The target is a lipid/polyisoprenoid-binding YceI-like domain-containing protein from the bacterial candidate phyla. The site runs across a set of strands, where aromatic and charged side chains lie together, to a short helical stretch and loops rich in hydrophobic residues. The binder is a 68-residue minibinder that meets it with two helices.

Target sequence: MAWTLALRCLAIACLSASPALAETPRWVTVSSRCFVSVDVDFAPGAFSGLGREVSGEFQANPRNLSDGVSGQLTVRVASLSTGLDGRDKEMMKALAAERYPTMAFVIQAVSVSFPSVSEHSDVLLTIQGRLTIAGVDRVKRFSGRVRWKDHRLWVRGETRFKMTDFGIKPPTYLLLSVKDEVGVGFDLLLDPKDGSLQAPPPRPAPVSPTRPPEPGPDLP

Starting binder sequence: PDEQQKRYNERSRRDFAQDLRFLAFLLRKTQEALENGELKEALKIFEMYIKLAKESEKFFKQIIKDEQ

Predicted complex (target, then binder):
């Protein structure tokens, strides 16, 4: 595709190549400061798989998210840990981790409750994208939140879906069947990428008579 | 610790608490199998309890280490 080449053809001399031609700021996951979660139920218990080997790159304008949001996130499947070695082995088998060592999410569309990111309150997101698990692609929607945190973007989100949507058979764990429906979430801290333009620190949001929808369940 | 690490740590504690509930469940099932005269089944369940308890001890030690 030659789309990027079209942008260069006018720049040469006449460089009122103005802020209007500036690229959308780029963001990268902060190493070791991000995690993903998989919440699994089985009567009478539950557990999480937590993965910290998370990598992503995104483009977003925190001053106006309506300019468009794009990017992708990858997770190393072997980094998922439930805290129990035997349970981890069963999870790696169920995910076919040797054959499919990464999970990925590619953003297709994001809608927002407010166009600019705030330091004092969350902007609510609906994030639609292509989720790849165990070699199977499915479009999924996450409910998310974003705010500034010390000049970084702090993005969290969650969704629920059935393992069988990805061809994953719910395993038996300690004589009990794992429920098909799982919760999946992420908690990301994003740095600006070197050489990208930064939005100035956001101003405090005006007090709103309608508060954002209640945060997604802050279930433990 | 920063807020994100606190959220991670809270999830680990919650998961350990869930594992304790499951340990209690396995003990109750062992007792029920014994009361029904199902000795081999009781032993199987008790062995699962032992395995889970050993792994849970390791998990708890890691939680303590991570919060130091």
């Amino acid at each position: 595709m030659a789309w990027t080449l079209a942008l260069r053809c006018l720049a040469i001399a006449c460089l009122s190549a103005s802020p209007a031609l500036a690229e959308t700021p780029r963001w990268v996951t902060v190493s070791s400061r991000c995690f993903v979660s998989v919440d699994v139920d089985f009567a009478p218990g539950a557990f999480s798989g937590l993965g910290r080997e998370v990598s992503g790159e995104f483009q977003a304008n925190p001053r106006n998210l309506s300019d468009g949001v794009s990017g992708q996130l990858t997770v190393r499947v072997a980094s998922l840990s439930t805290g129990l070695d035997g349970r981890d082995k069963e999870m790696m088998k169920a995910l076919a981790a040797e054959r499919y060592p990464t999970m990925a999410f590619v953003i297709q569309a994001v809608s927002v409750s407010f166009p600019s990111v705030s330091e004092h309150s969350d902007v609510l997101l609906t994030i639609q994208g292509r989720l790849t698990i165990a070699g199977v692609d499915r479009v999924k929607r996450f409910s998310g939140r974003v705010r500034w945190k010390d000049h970084r973007l702090w993005v969290r989100g969650e969704t629920r879906f059935k393992m069988t949507d990805f061809g994953i058979k719910p395993p038996t764990y300690l004589l009990l069947s794992v429920k098909d429906e799982v919760g999946v979430g992420f908690d990301l801290l994003l740095d600006p990428k070197d050489g990208s333009l930064q939005a100035p620190p956001p101003r405090p949001a005006p007090v709103s008579p309608t508060r954002p929808p209640e945060p997604g369940p802050d279930l433990p | 610790p920063d807020e994100q690490q606190k959220r991670y740590n809270e999830r680990s504690r919650r998961d350990f608490a869930q594992d304790l509930r499951f340990l209690a469940f396995l003990l109750r099932k062992t007792q029920e199998a014994l009361e029904n005269g199902e000795l081999k089944e009781a032993l199987k369940i008790f062995e699962m309890y032992i395995k889970l308890a050993k792994e849970s001890e390791k998990f708890f030690k890691q939680i303590i280490k991570d919060e130091q």

All structures and outcomes here are computed predictions, so real binding may differ. Every edit is to the binder, and each trial is compared with the baseline, the best design up to that point.

## Trial 1: position 3

The edit p.Glu3Arg is predicted to diminish binding sharply. In the baseline, binder Glu3 sits at the start of helix 1 against target Trp154. With arginine there, the model cannot place the binder reliably, so no new contacts can be read. Reversing the charge may be costly because basic target residues, including Lys149, lie nearby. Glu3 stays.

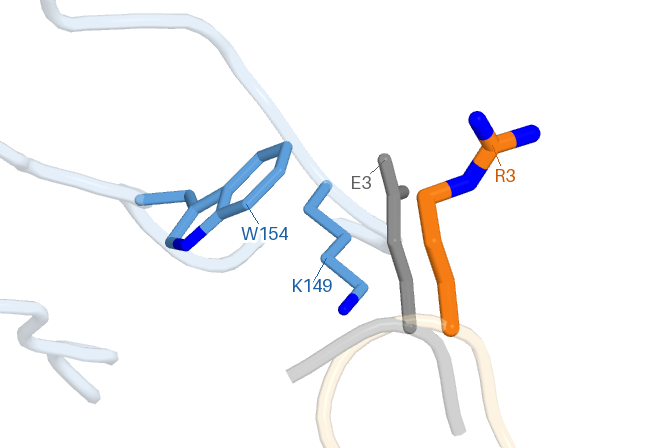
The p.Glu3Arg variant is laid onto the baseline pose near target Lys149 and Trp154, with the old side chain gray, the new one orange and target residues blue. Each close-up shows one of several predicted models, with close polar atoms joined by dashes; the text follows the consensus of the predictions, so the two can differ.

## Trial 2: positions 2 and 7

Together, p.Asp2Arg and p.Arg7Leu give a large predicted loss. Binder Asp2, in the opening loop, forms a salt bridge with target Arg33. Binder Arg7, in helix 1, pairs with target Asp187 and lies against Trp154 and Arg156. The variant has no dependable bound arrangement. Neither replacement could keep its salt bridge, a plausible cause, but their separate costs are unknown. Both edits are dropped.

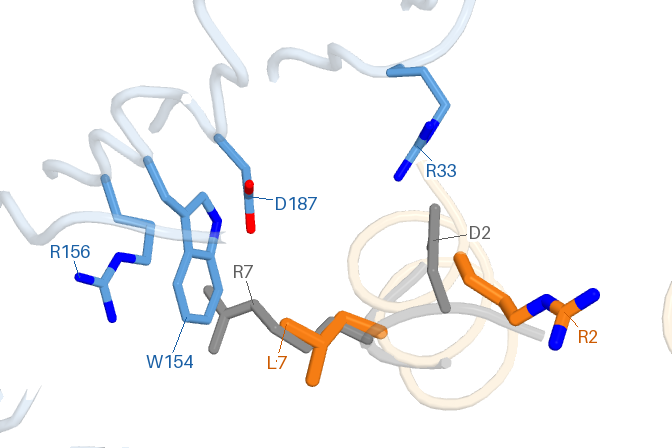
The variant with p.Asp2Arg and p.Arg7Leu is superimposed on the baseline pose beside target Arg33, Trp154, Arg156 and Asp187.

## Trial 3: position 3

With p.Glu3Met, predicted affinity is lower. Methionine could in principle cover target Trp154 as binder Glu3 does, yet the binder's placement becomes uncertain. A neutral side chain costs less than arginine does, which suggests that removing the negative charge hurts and adding a positive one hurts further. The baseline is unchanged.

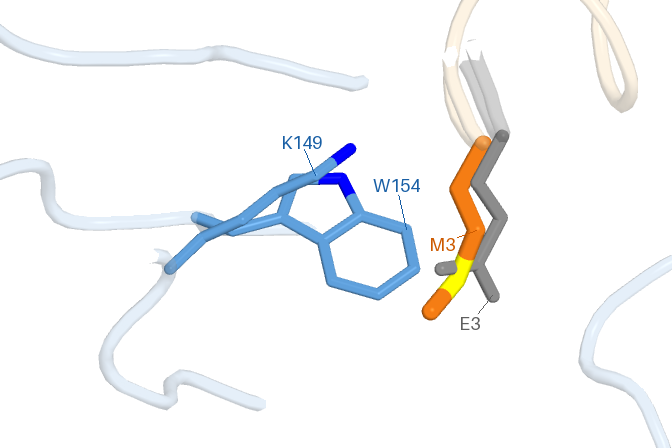
The edit p.Glu3Met is shown with target Lys149 and Trp154.

## Trial 4: positions 11 and 48

The pair p.Arg11Trp and p.Met48Lys is expected to reduce affinity. Binder Arg11, in helix 1, rests on target Phe35 and Leu50, hydrogen-bonds to Ser37 and forms a salt bridge with Asp39. Binder Met48, in helix 2, touches target Leu174 and Leu175. The model finds no convincing complex for the variant. Tryptophan cannot supply the salt bridge, and lysine brings charge to a hydrophobic patch, so either could be responsible. Neither is kept.

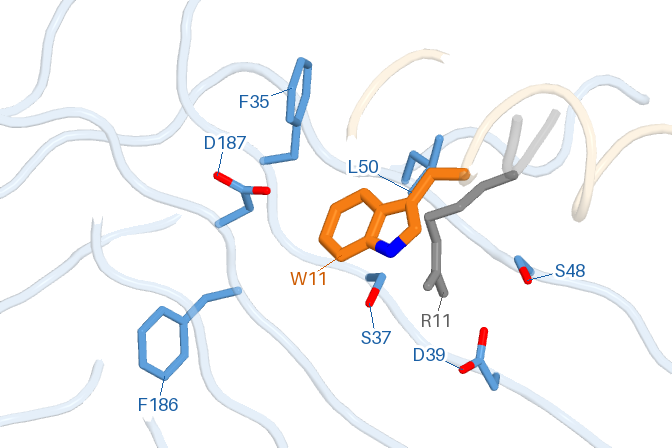
The edit p.Arg11Trp is shown among target Phe35, Ser37, Asp39, Ser48 and Leu50.

## Trial 5: position 11

The p.Arg11Ser variant is far less likely to bind, by the model. Its position on the target is unresolved, so the explanation rests on the old contacts. Arginine offers a long aliphatic stem to target Phe35 and Leu50 and a charged tip to Asp39. Serine, short and neutral, probably fills neither role. The binder keeps Arg11.

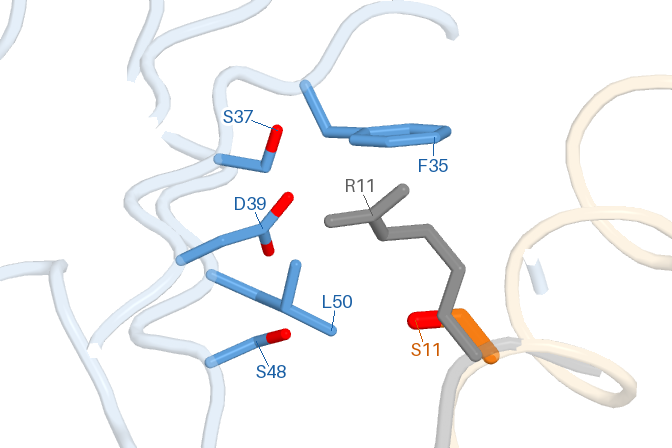
The p.Arg11Ser variant is overlaid on the baseline pose with target Phe35, Ser37, Asp39, Ser48 and Leu50.

## Trial 6: position 3

A large predicted loss follows p.Glu3Lys. Binder Glu3 contacts target Trp154, while the lysine variant yields no trustworthy interface to compare. Both positive replacements fare worse than methionine, supporting the inference that this part of the target prefers an acidic partner. Glu3 is retained.

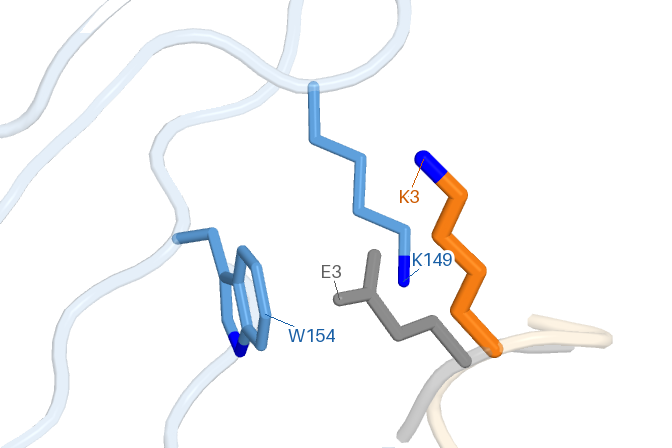
The p.Glu3Lys variant is placed on the baseline pose beside target Lys149 and Trp154.

## Trial 7: position 22

The edit p.Phe22Tyr is predicted to boost binding. Binder Phe22, in helix 1, sits among target loop residues Phe42, Pro44, Leu174 and Leu176. Tyrosine trades the Pro44 contact for one with target Tyr173 and adds hydrogen bonds to the backbone of Tyr173 and Leu174. Binder Glu55 also gains a hydrogen bond to target Tyr173.

Loops often leave backbone groups free to bond even when their side chains are hydrophobic, which may be why a ring with a polar tip suits this spot. The variant becomes the baseline.

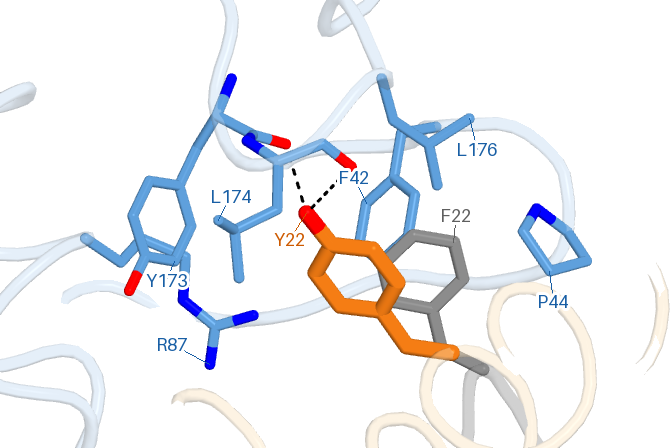
The edit p.Phe22Tyr is shown with target Phe42, Pro44, Tyr173, Leu174 and Leu176.

## Trial 8: position 19

With p.Asp19Ser, predicted affinity is about the same. Binder Asp19, in helix 1, forms a salt bridge with target Arg87, whereas serine touches target Leu84. Nearby, binder Gln18 shifts from target Ala46 to Phe47 and the Gly45 backbone, and binder Phe25 loses target Pro44. Either the salt bridge contributes little or the new contacts offset its loss. The edit is not carried forward.

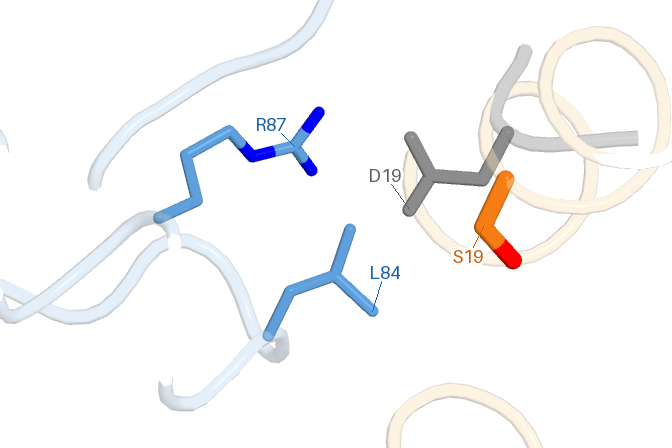
The edit p.Asp19Ser is shown beside target Leu84 and Arg87.

## Trial 9: positions 15 and 22

Combining p.Asp15Asn and p.Tyr22His, both in helix 1, is expected to enhance affinity. Like aspartate, binder Asn15 lies against target Phe47 and Ser48 and bonds to the Ser48 backbone. It exchanges a hydrogen bond to the Ser48 side chain for one to the backbone of target Thr82. Binder His22 keeps the tyrosine's packing partners and its bond to the target Leu174 backbone, but loses the bond to Tyr173.

Asparagine can donate a hydrogen bond to a backbone carbonyl, which charged aspartate cannot, and histidine remains a polar ring. Either could account for the gain, as neither is tested alone. Both enter the baseline.

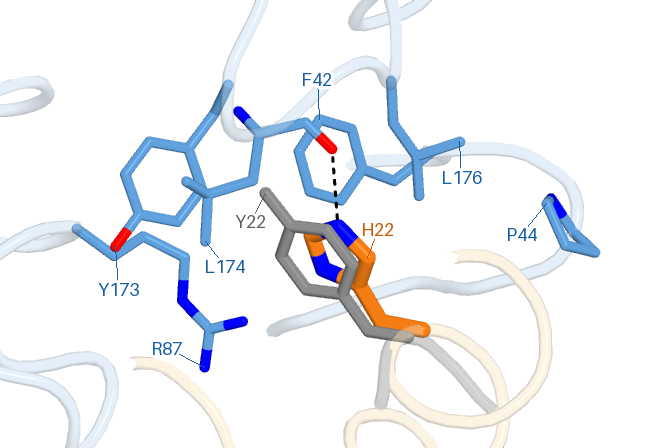
The edit p.Tyr22His is shown among target Phe42, Pro44, Tyr173, Leu174 and Leu176.

## Trial 10: positions 4 and 48

The edits p.Gln4Trp and p.Met48Tyr leave predicted binding essentially unchanged. In this baseline, binder Gln4, early in helix 1, touches only target Arg33; tryptophan also reaches Phe35 and Arg52. Binder Tyr48 keeps methionine's contacts with target Leu174 and Leu175. However, binder Gln5 and Arg11 lose their hydrogen bonds to target Arg52 and Ser37, respectively, and binder Tyr8 parts from target Phe35. The added bulk may gain contact at its neighbors' expense, though the edits could also offset each other. The baseline stands.

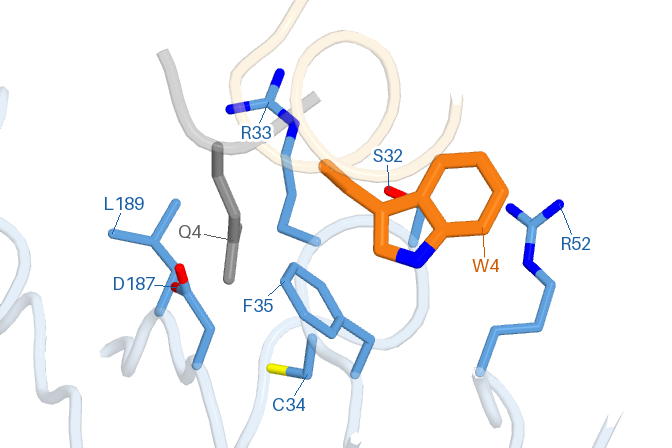
The edit p.Gln4Trp is shown near target Arg33, Phe35, Arg52, Asp187 and Leu189.

## Trial 11: position 48

The edit p.Met48Glu is predicted to diminish binding. Binder Met48 spans target Leu174 and Leu175, but glutamate reaches only Leu174. Target Phe35 gains contact with binder Gln4 and loses it with binder Arg11, while binder Phe25 leaves target Pro44. A carboxylate beside leucines gives up some hydration with no charged partner in return, a likely reason for the loss. Met48 stays.

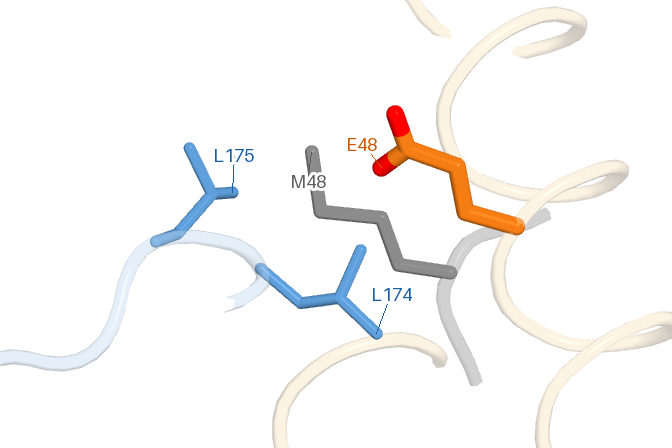
The edit p.Met48Glu is shown against target Leu174 and Leu175.

## Trial 12: position 4

Predicted affinity is higher with p.Gln4Ile. Where glutamine touches target Arg33, binder Ile4 nestles among target Phe35, Trp154, Asp187, Leu188 and Leu189. A compact, branched hydrophobic side chain appears to fit this largely nonpolar patch on the strands.

Binder Asp2 also picks up target Trp154, and binder Arg11 comes to rest on target Ser37. The gain comes even though binder Arg7 now lies near the like-charged target Arg156 and binder Phe25 loses target Pro44. Ile4 joins the baseline.

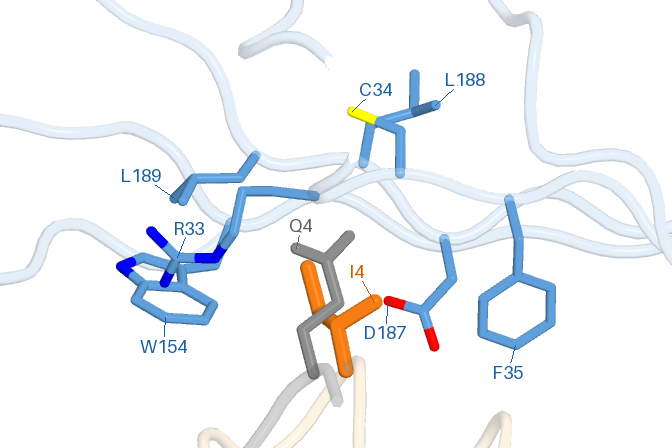
The edit p.Gln4Ile is shown with target Arg33, Phe35, Trp154, Asp187, Leu188 and Leu189.

## Trial 13: position 59

The p.Phe59Leu variant is less likely to bind, by the model. At this helix 2 position, both side chains touch target Gly83 and Leu84, and binder Arg11 gains a contact with target Ser48. The contacts therefore do not explain the loss, although a flat ring may cover the backbone at glycine better than leucine can. Phe59 is retained.

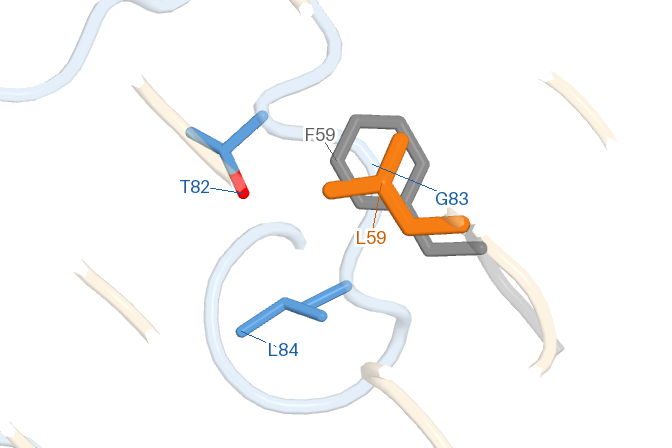
The edit p.Phe59Leu is shown beside target Thr82, Gly83 and Leu84.

## Trial 14: positions 2 and 8

Together, p.Asp2Ser and p.Tyr8Arg are expected to reduce affinity greatly. Binder Ser2 only grazes target Arg33, giving up aspartate's salt bridge there and its contact with Trp154. In helix 1, binder Arg8 keeps tyrosine's target neighbors, Phe35, Leu50 and Arg52, but puts a positive charge close to Arg52.

Binder Ile4 shifts from target Asp187 and Leu188 toward Arg33, and binder Gln5 loses its bond to target Arg52. A new salt bridge from binder Glu3 to target Lys149 and a contact from binder Arg21 to target Pro44 do not compensate. Lost attraction and added repulsion are both plausible causes, and the trial cannot separate them. Both edits are dropped.

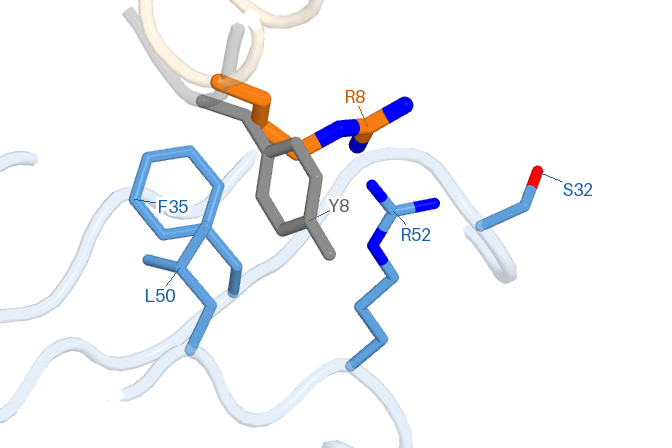
The edit p.Tyr8Arg is shown with target Ser32, Phe35, Leu50 and Arg52.

## Trial 15: position 23

The edit p.Leu23Ala makes little difference to predicted affinity. Neither side chain at this helix 1 position contacts the target consistently, which probably explains the tolerance. Binder Arg11 loses its contact with target Ser37 at no evident cost. The baseline keeps Leu23.

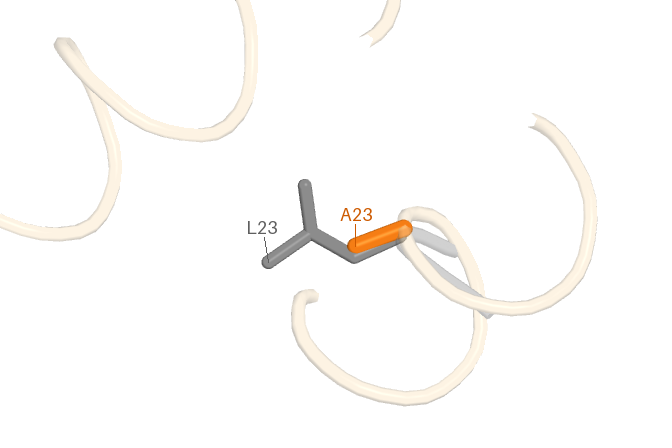
The edit p.Leu23Ala is shown with no target residue close enough to draw.

## Trial 16: position 19

On the current baseline, p.Asp19Ser is again about neutral for predicted binding. Serine keeps aspartate's contact with target Leu84 but loses the salt bridge to Arg87. Binder Gln18 leaves target Pro44 and Ala46 and hydrogen-bonds to Arg87, perhaps standing in for the aspartate. Binder Arg21 and His22 gain contacts with target Pro44 and Phe42, respectively. The salt bridge appears dispensable in both backgrounds, but with no gain, Asp19 stays.

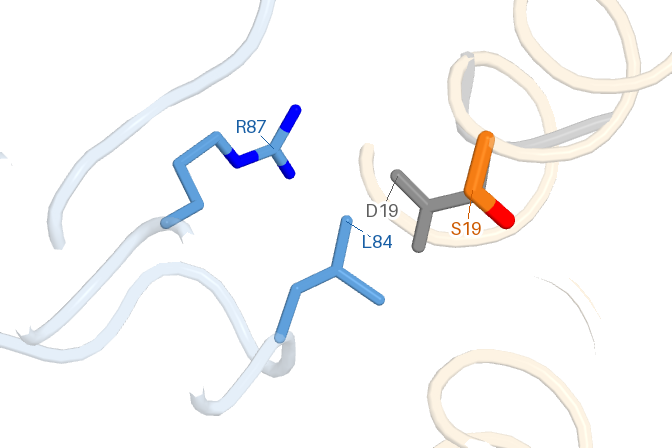
The edit p.Asp19Ser is shown next to target Leu84 and Arg87.

## Best design and target preferences

The best design is the trial 12 variant, carrying p.Gln4Ile, p.Asp15Asn and p.Phe22His relative to the start. It shows a large predicted gain over the starting binder, and its interface is modelled with confidence.

Final binder sequence: PDEIQKRYNERSRRNFAQDLRHLAFLLRKTQEALENGELKEALKIFEMYIKLAKESEKFFKQIIKDEQ

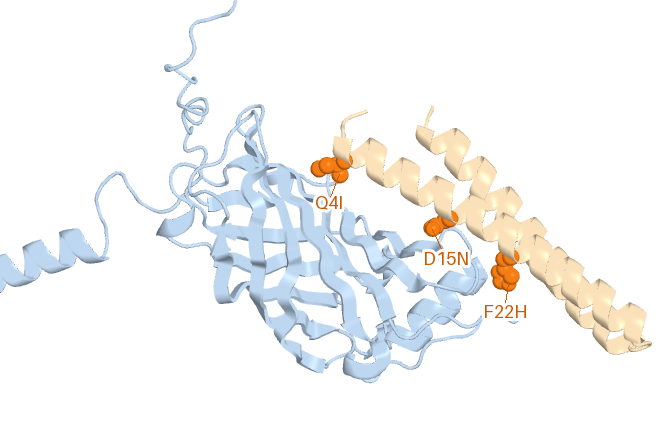
The final complex shows the target in pale blue and the binder in pale orange, with the changed side chains Ile4, Asn15 and His22 as orange spheres.

Along the target's strands, the predictions favor a compact hydrophobic residue at binder position 4, surrounded by matched charges. Position 3 does best as glutamate, which pairs with target Arg147 in the final complex, and position 11 as arginine, reaching across target Phe35 and Leu50 to Asp39. Binder Asp2, Arg7 and Tyr8 also look worth keeping, though that evidence comes from paired edits.

Toward the loops, the predictions favor a polar ring at binder position 22 that can bond to the target Leu174 backbone, with Asn15 supported only alongside His22. They also favor an uncharged, largely hydrophobic side chain at binder position 48 and phenylalanine over leucine at 59. Positions 19 and 23 tolerate smaller residues. The binder changes to avoid, by the model, are removing or reversing the charge at 3, shortening Arg11 to serine, placing charge at 48 against the target's leucines and, less certainly, putting a positive residue at 2 or 8 beside the target's arginines.